# Mutations in a minibinder against a YgjP-like protein

The target was a bacterial YgjP-like metallopeptidase domain-containing protein.

Target sequence: MKTGSQNLMMELKRDNKILVKRSKKRRKTVQIQIKDDEIIVLAPESISNEELNFFIEKAVSNFEKKKSIKNSENYLKERALFLKKKFFVENLPNFELYYSTKMGRGSWGICYSSRGVITLNHKLSTYPEWVLDYVIVHEMAHFIYQDHSRKFWEIVSRYPLKERAIGFLMAKASEIKEN

Starting binder sequence: MSEAERLAARLLELAARNAEALSSEDRSDIRSLVESAIDNEDPELIIFTLRFNIRMVEAVERERQQ

Modelled complex:
């Protein structure tokens, strides 16, 4: 029976997510590029299929390991502490962060300020870290201002990729609505 | 010095010794890989790729010495 890593590798190949380019010239080395959802491998023509497959399996395993790490609650806690230190001068209460699979369409985070809990849409674990970071900053700002006032947005604007993250999430919300 | 930086230095040394046996594309790609090792936020795949290419260039060097 195929392992999870082998299943991911087959899915990536089917969707043209793995592109292998064998050089017909005198290439002796291997290069790998990982772009968002594609793995591009430049290899010598002389590399055996067995060696190339081992290289690709390692790359896919690394990709799957990173995805698993992003799902962990320890990862969320460490991101929140980093973002708090970097962007917040205010004292925030102690709080916990969790992923939730029960959030409604287009809802990316909720701050339960009286309980010291932030819940995040689990789909954020599949998005770039700068998108996840934006949502964490947004929800931490709710410990200071409950509504989306001008003062709330002044805090959130300390995060430099705010506008890019909002655009990304708006696009993803449109995809969710169509399904 | 990080493991990635140490391996990058080793690969550069090997590449310099074997420059005539490496294509311009190889030398350019080695430079890019070394630059990635310096800007190293998640080095696991970079370290694997560095080790792999060190072995490839070592094999080139052995063939030239025979």

All structures and effects on binding described here were predicted by computation, and none was measured.

## E44N and L45M

E44N with L45M was predicted to diminish binding relative to the starting design, which served as the parent. On the binder's third helix, E44 had formed a salt bridge with target K65, while L45 lay against target I32, I34 and A59. Asparagine removed the charge and methionine added flexibility, but the variant could not be placed reliably, so its contacts were unknown.

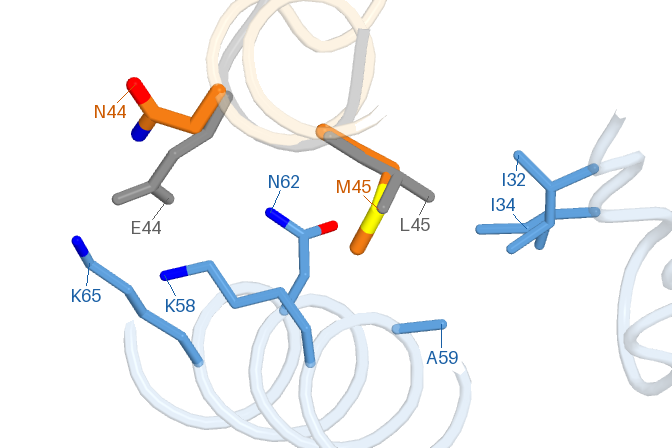
L45M and E44N laid onto the parent's pose, with old side chains gray, new ones orange, and target residues including I32, I34 and K65 blue. Here and below, any dashes link polar atoms that lie close in one sampled model; the text follows the consensus of the predictions, so the two can differ.

## E44Y, F52Y and V57A

The modelled interaction got weaker with E44Y, F52Y and V57A, and no dependable pose emerged. Binder F52 had rested on target V30, I47 and F55, a nonpolar patch where a tyrosine hydroxyl might be costly to bury. E44Y also removed the charge facing target K65, whereas binder V57 had only grazed target T29.

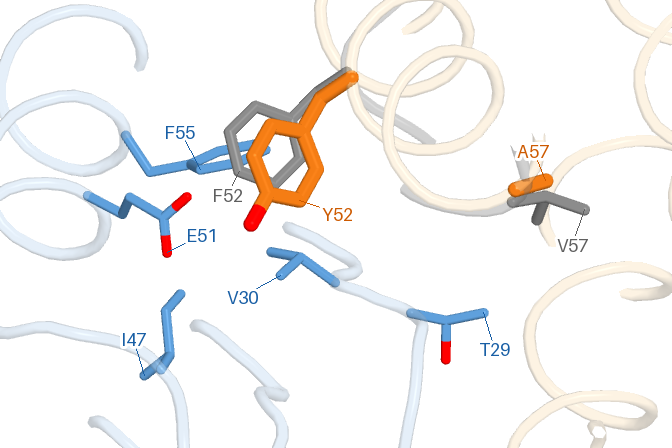
F52Y and V57A beside target T29, V30, I47 and F55.

## E25I, E44W and L45M

Combining E25I, E44W and L45M was expected to hurt. Binder E25 had hardly reached target R27, so suspicion fell on the loss of the acid opposite target K65 and the leucine against target I32 and I34. The variant's placement was too uncertain to separate these explanations.

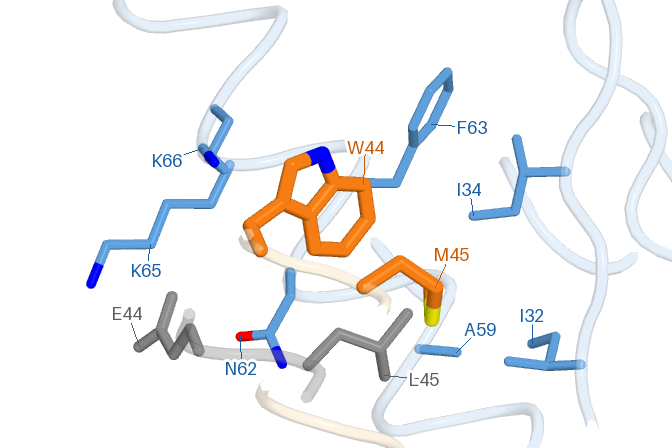
L45M and E44W near target I32, I34, A59 and K65.

## N53W and M56W

N53W and M56W were predicted to destabilize the complex severely. Binder N53 had sat against target T29 and hydrogen-bonded to the backbone of target V30, while binder M56 only brushed target K28 and P44. Tryptophan is unlikely to reproduce a small amide's bonding geometry, and the bulky rings may have crowded the interface. No clear binding mode remained.

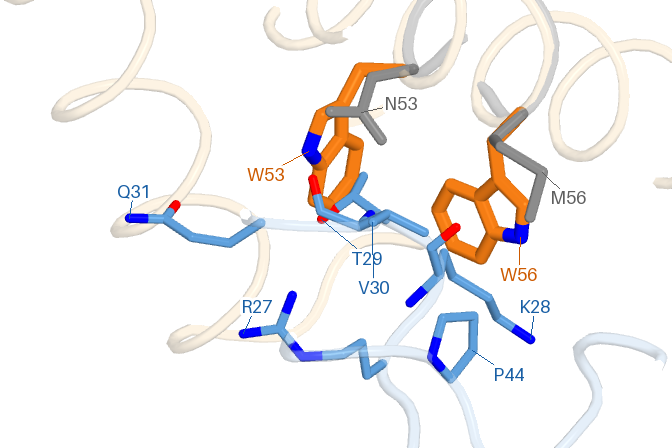
N53W and M56W on the parent's pose, with target K28, T29, V30 and P44.

## L45N and N53D

The pair L45N and N53D was predicted to be very harmful, leaving the binder's position unresolved. Aspartate resembles asparagine in shape, but its charged side chain cannot donate a hydrogen bond, which may have mattered at the backbone of target V30. L45N also put a short polar group where leucine had met target I32 and I34.

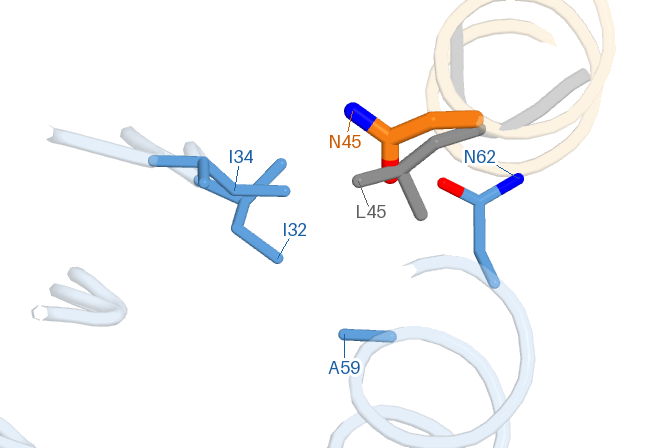
L45N on the parent's pose, among target I32, I34, A59 and N62.

## D29R, L45V and F52M

With D29R, L45V and F52M, the modelled interaction became much weaker. Binder D29 had paired with target R27, so reversing its charge plausibly brought repulsion. The other mutations shortened one hydrophobic contact residue and took the aromatic ring from another. Without a trustworthy pose, none could be singled out.

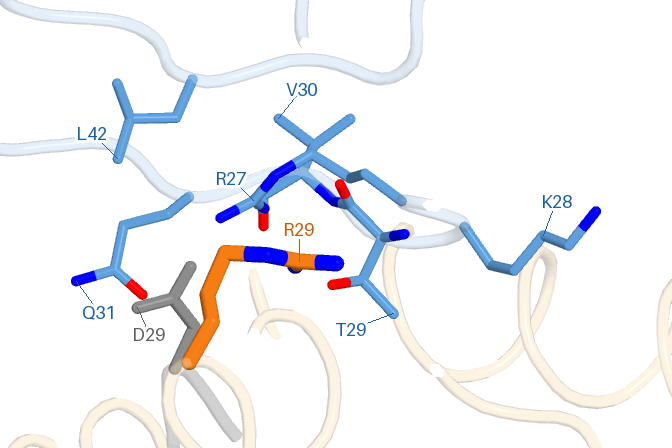
D29R overlaid on the parent's pose near target R27, T29 and Q31.

## D42E and L45E

D42E plus L45E was expected to hurt badly, and gave no settled arrangement. D42E kept the charge that had paired with target K66 but lengthened its reach. L45E was perhaps more disruptive, since an acid beside target I32 and I34 would lose contact with water for little in return.

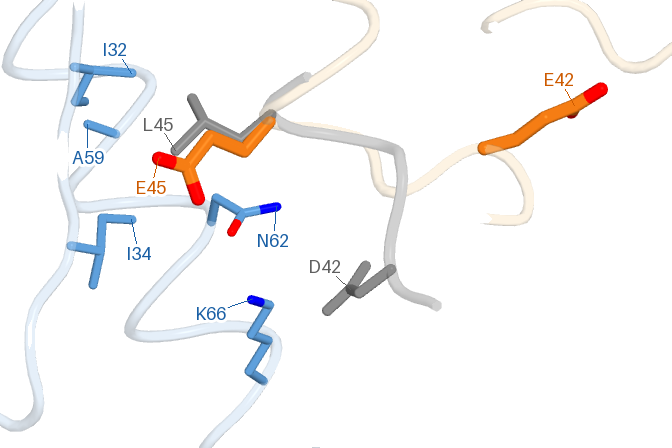
L45E and D42E on the parent's pose, with target I32, I34, A59 and K66.

## E35R and M56R

E35R and M56R were predicted to boost binding greatly, and this variant became the parent. Where methionine had scarcely touched the target, binder R56 formed a salt bridge with target E51, hydrogen-bonded to the backbone of target K28, and packed against both residues and target I47. Arginine's long stem and charged tip suit such a mixed site. Binder position 35 had no lasting contact before or after, making M56R the likelier cause, although it was not tested alone.

Elsewhere, the backbone of binder E20 gained a hydrogen bond to target R27, and binder S23 engaged target R27 and the K25 backbone. Binder D29 now paired with target R26 instead of R27.

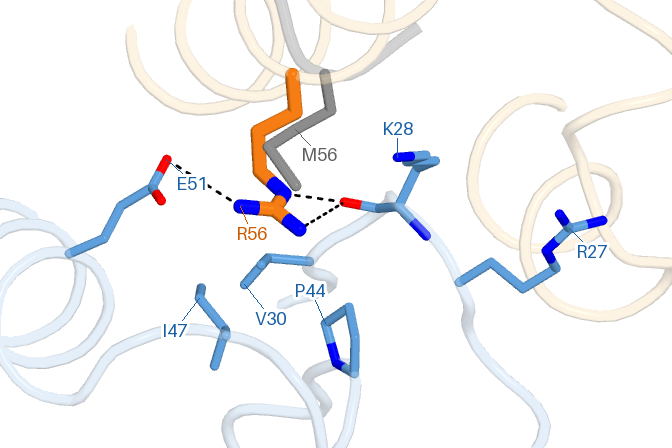
M56R with target K28, V30, I47 and E51.

## E20K, D29E and I30R

E20K, D29E and I30R were predicted to diminish binding sharply against the new parent. Binder D29 had linked target R26, T29 and Q31, an arrangement that a longer acid might not fit. I30R replaced a nonpolar contact with target T29 and, like E20K, added positive charge near the target's basic K25–K28 loop. Repulsion was plausible, though no reliable structure supported it.

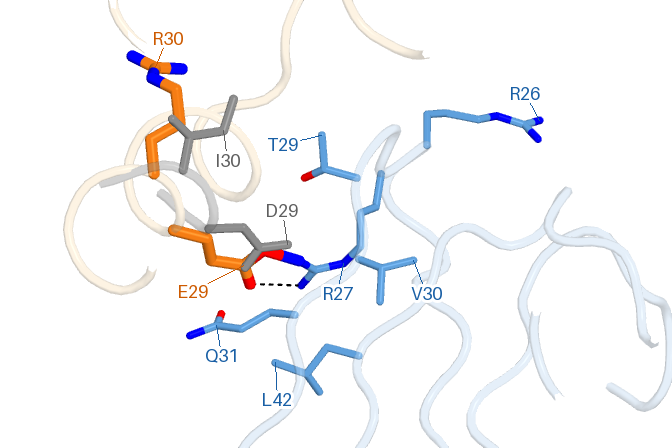
D29E and I30R near target R26, R27, T29 and Q31.

## E25Q, R55K and R56M

The modelled interaction was far weaker after E25Q, R55K and R56M, with no well-defined pose. Restoring methionine removed the binder group that had bonded to target E51 and the K28 backbone, and E25Q neutralized a partner of target R26. Binder R55 had made no steady contact, so its conservative replacement seemed less relevant.

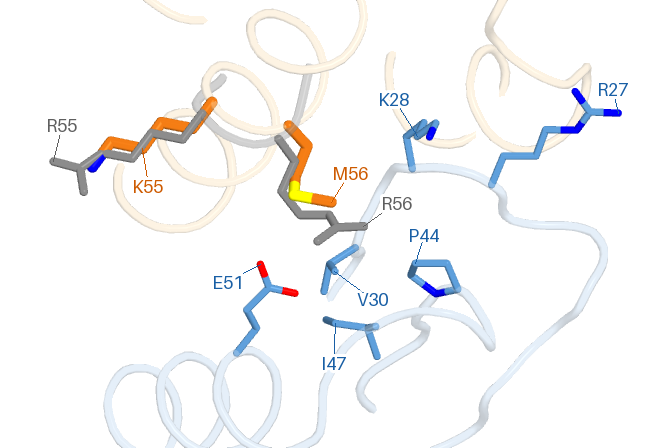
R56M and R55K with target K28, I47 and E51.

## L33Q and F52M

Together, L33Q and F52M were predicted to be strongly harmful. In this parent, binder F52 lay among target V30, I47, E51, F54 and F55, while binder L33 merely skimmed target Q31. Methionine probably filled the patch less well than a broad, rigid ring, but the variant could not be positioned with confidence.

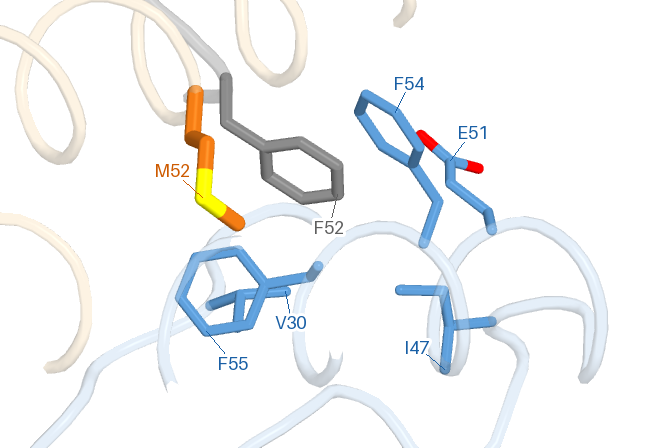
F52M laid onto the parent's pose among target V30, I47, F54 and F55.

## E25G, D39N and V60A

E25G, D39N and V60A were predicted to stabilize the complex and were carried forward. Binder position 25 traded its salt bridge with target R26 for a backbone-to-backbone hydrogen bond with target K25, perhaps allowed by glycine's flexibility. Binder N39 gained a hydrogen bond to target R164, and binder A60 still touched target K28. The salt bridge from binder E44 to target K65 was lost. No mutation could be credited individually.

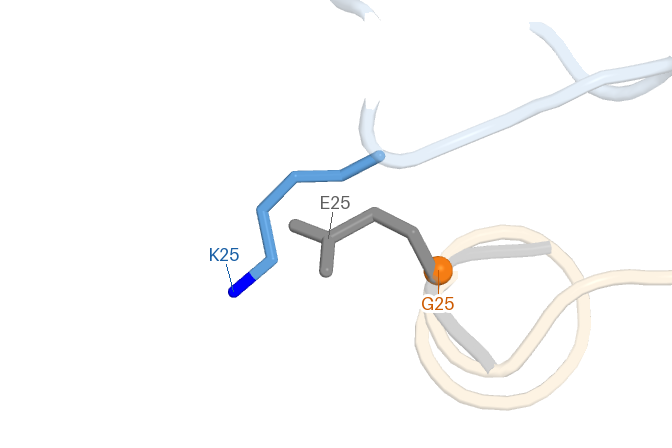
E25G beside target K25, with the old binder laid onto the new pose.

## L45Q, I54V and R55K

The modelled interaction got stronger with L45Q, I54V and R55K, making this variant the parent. Binder Q45 gave up target I34 but stayed against I32 and A59, adding hydrogen bonds to target N62 and the A59 backbone. Glutamine may have offered both reach and a neutral amide, a combination that the earlier replacements there lacked.

Binder positions 54 and 55 remained without stable target contacts, though indirect effects were possible. Binder L33 settled against target Q31, and binder E44 met target N62 and regained its salt bridge to K65. Binder D29 lost its packing against target R26.

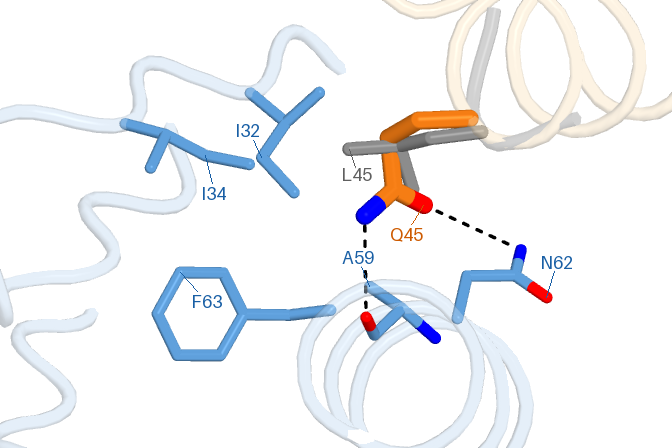
L45Q among target I32, I34, A59 and N62.

## S23Y and D26H

S23Y with D26H was expected to hurt considerably. Binder D26 had hydrogen-bonded to the backbone of target R27, K28 and T29 and to the T29 side chain, whereas histidine only leaned on K28. Binder Y23 lost serine's bond to the target K25 backbone and barely reached K28. The bonds from binder E20, G25 and D29 to this loop also disappeared, suggesting that these contacts depended on one another.

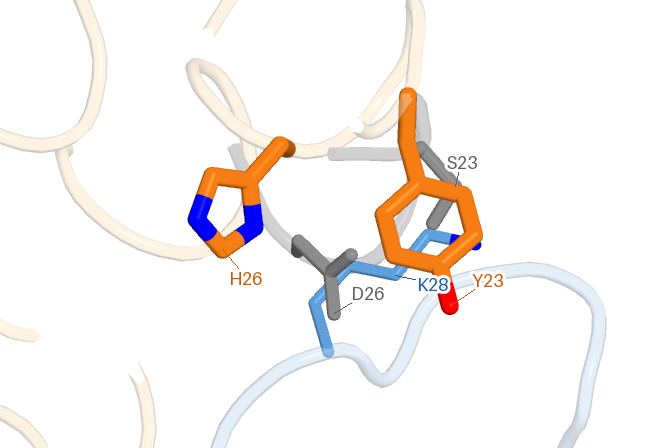
D26H and S23Y near target K28, with the old binder laid onto the new pose.

## E20Q, G25D and L33Q

E20Q, G25D and L33Q were predicted to destabilize the complex markedly, and no convincing pose was found. Binder E20 and G25 had used their backbones to bond to target R27 and K25, respectively. Aspartate might have disturbed glycine's close approach despite complementing the loop's charge. L33Q also replaced a leucine resting on target Q31.

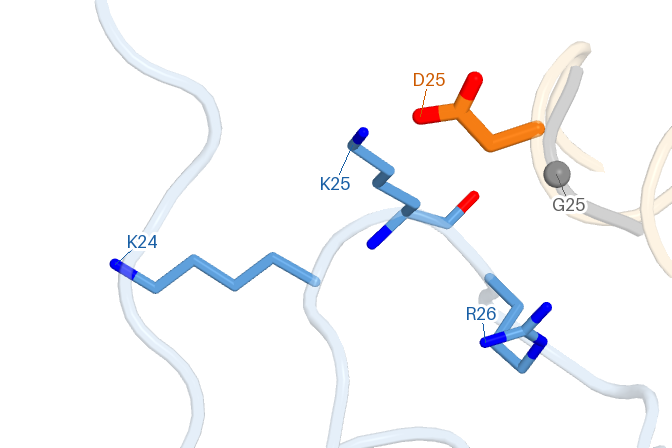
G25D on the parent's pose beside target K24, K25 and R26.

## S24R, D29P and Q45S

Introducing S24R, D29P and Q45S made the modelled interaction much weaker and the binding geometry uncertain. Proline removed the acid paired with target R26 and could have distorted the binder's second helix. Serine was probably too short to replace glutamine at target A59 and N62, while S24R added positive charge near target K25.

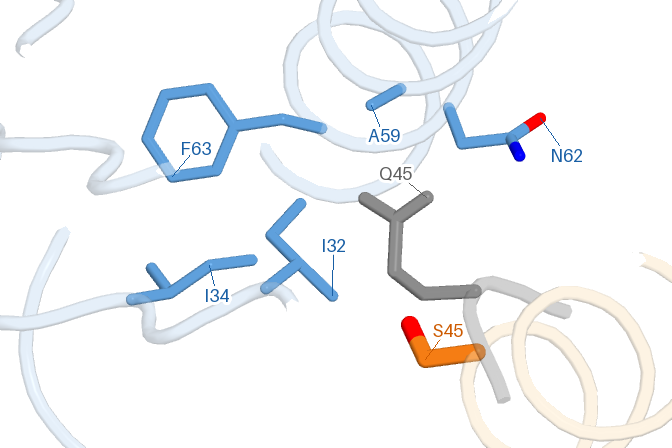
Q45S overlaid on the parent's pose with target I32, A59 and N62.

## S23L, D42L and R56E

S23L, D42L and R56E were predicted to be highly harmful. R56E put an acid where the binder had paired with target E51, probably turning attraction into repulsion. The leucines could supply neither the hydrogen bond to the target K25 backbone nor the salt bridge to target K66. No firm pose was available to check this reading.

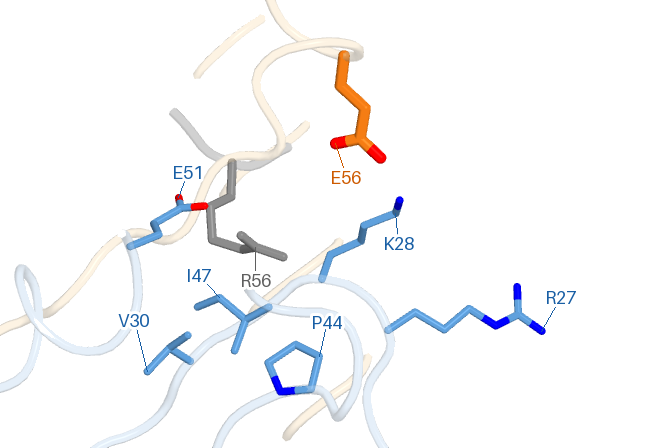
R56E on the parent's pose near target K28, I47 and E51.

## A19P, F48M and R56M

A19P, F48M and R56M were predicted to diminish binding. Binder M56 still touched target E51 but lost the salt bridge and the contacts with target K28 and I47. Binder M48 stayed on target F55 and K58 while exchanging F54 for A59, and binder Q45 shifted from target I32 to I34. Binder P19 had no steady contact, though it may have strained the first helix.

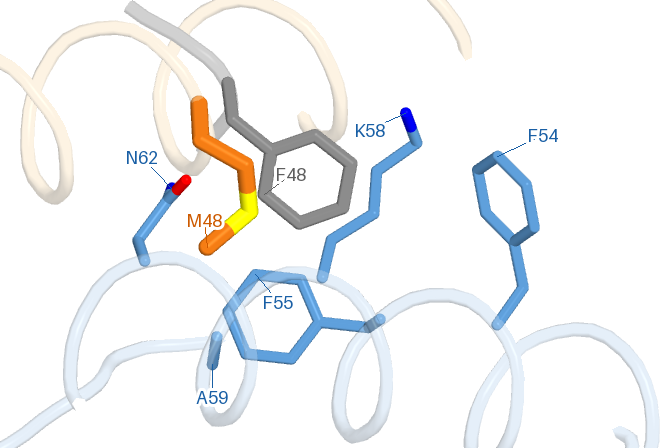
F48M beside target F54, F55, K58 and A59.

## The resulting design

The best design carried E25G, E35R, D39N, L45Q, I54V, R55K, M56R and V60A. Together they were predicted to boost binding greatly over the start, with a confidently modelled interface.

Final binder sequence: MSEAERLAARLLELAARNAEALSSGDRSDIRSLVRSAINNEDPEQIIFTLRFNVKRVEAAERERQQ

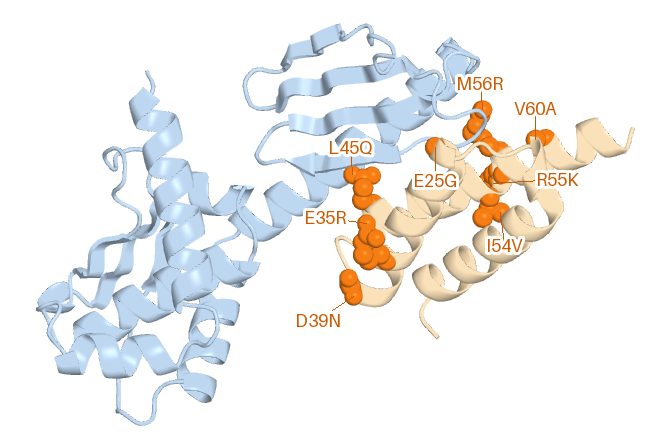
The whole final complex, with the target pale blue, the binder pale orange, and side chains that differ from the start as orange spheres.

## What the predictions favored

Along the target's K25–Q31 stretch, the predictions favored small and acidic binder residues that could bond closely to the chain: S23, G25, D26 and D29, with the amide of N53 at the target V30 backbone. On the binder's third helix, they favored aromatic F48 and F52 against target F54 and F55, and R56 spanning target E51 and the K28 backbone. Binder Q45 combined packing with hydrogen bonding near target A59 and N62, and the binder acids D42 and E44 faced target K66 and K65.

The predictions disfavored variants with bulky replacements at binder positions 23, 26 or 53, added positive charge beside the target's basic loop, a replacement for F52 or R56, or a short or acidic side chain at binder position 45. Because every variant combined mutations, these preferences for individual positions remained inferences.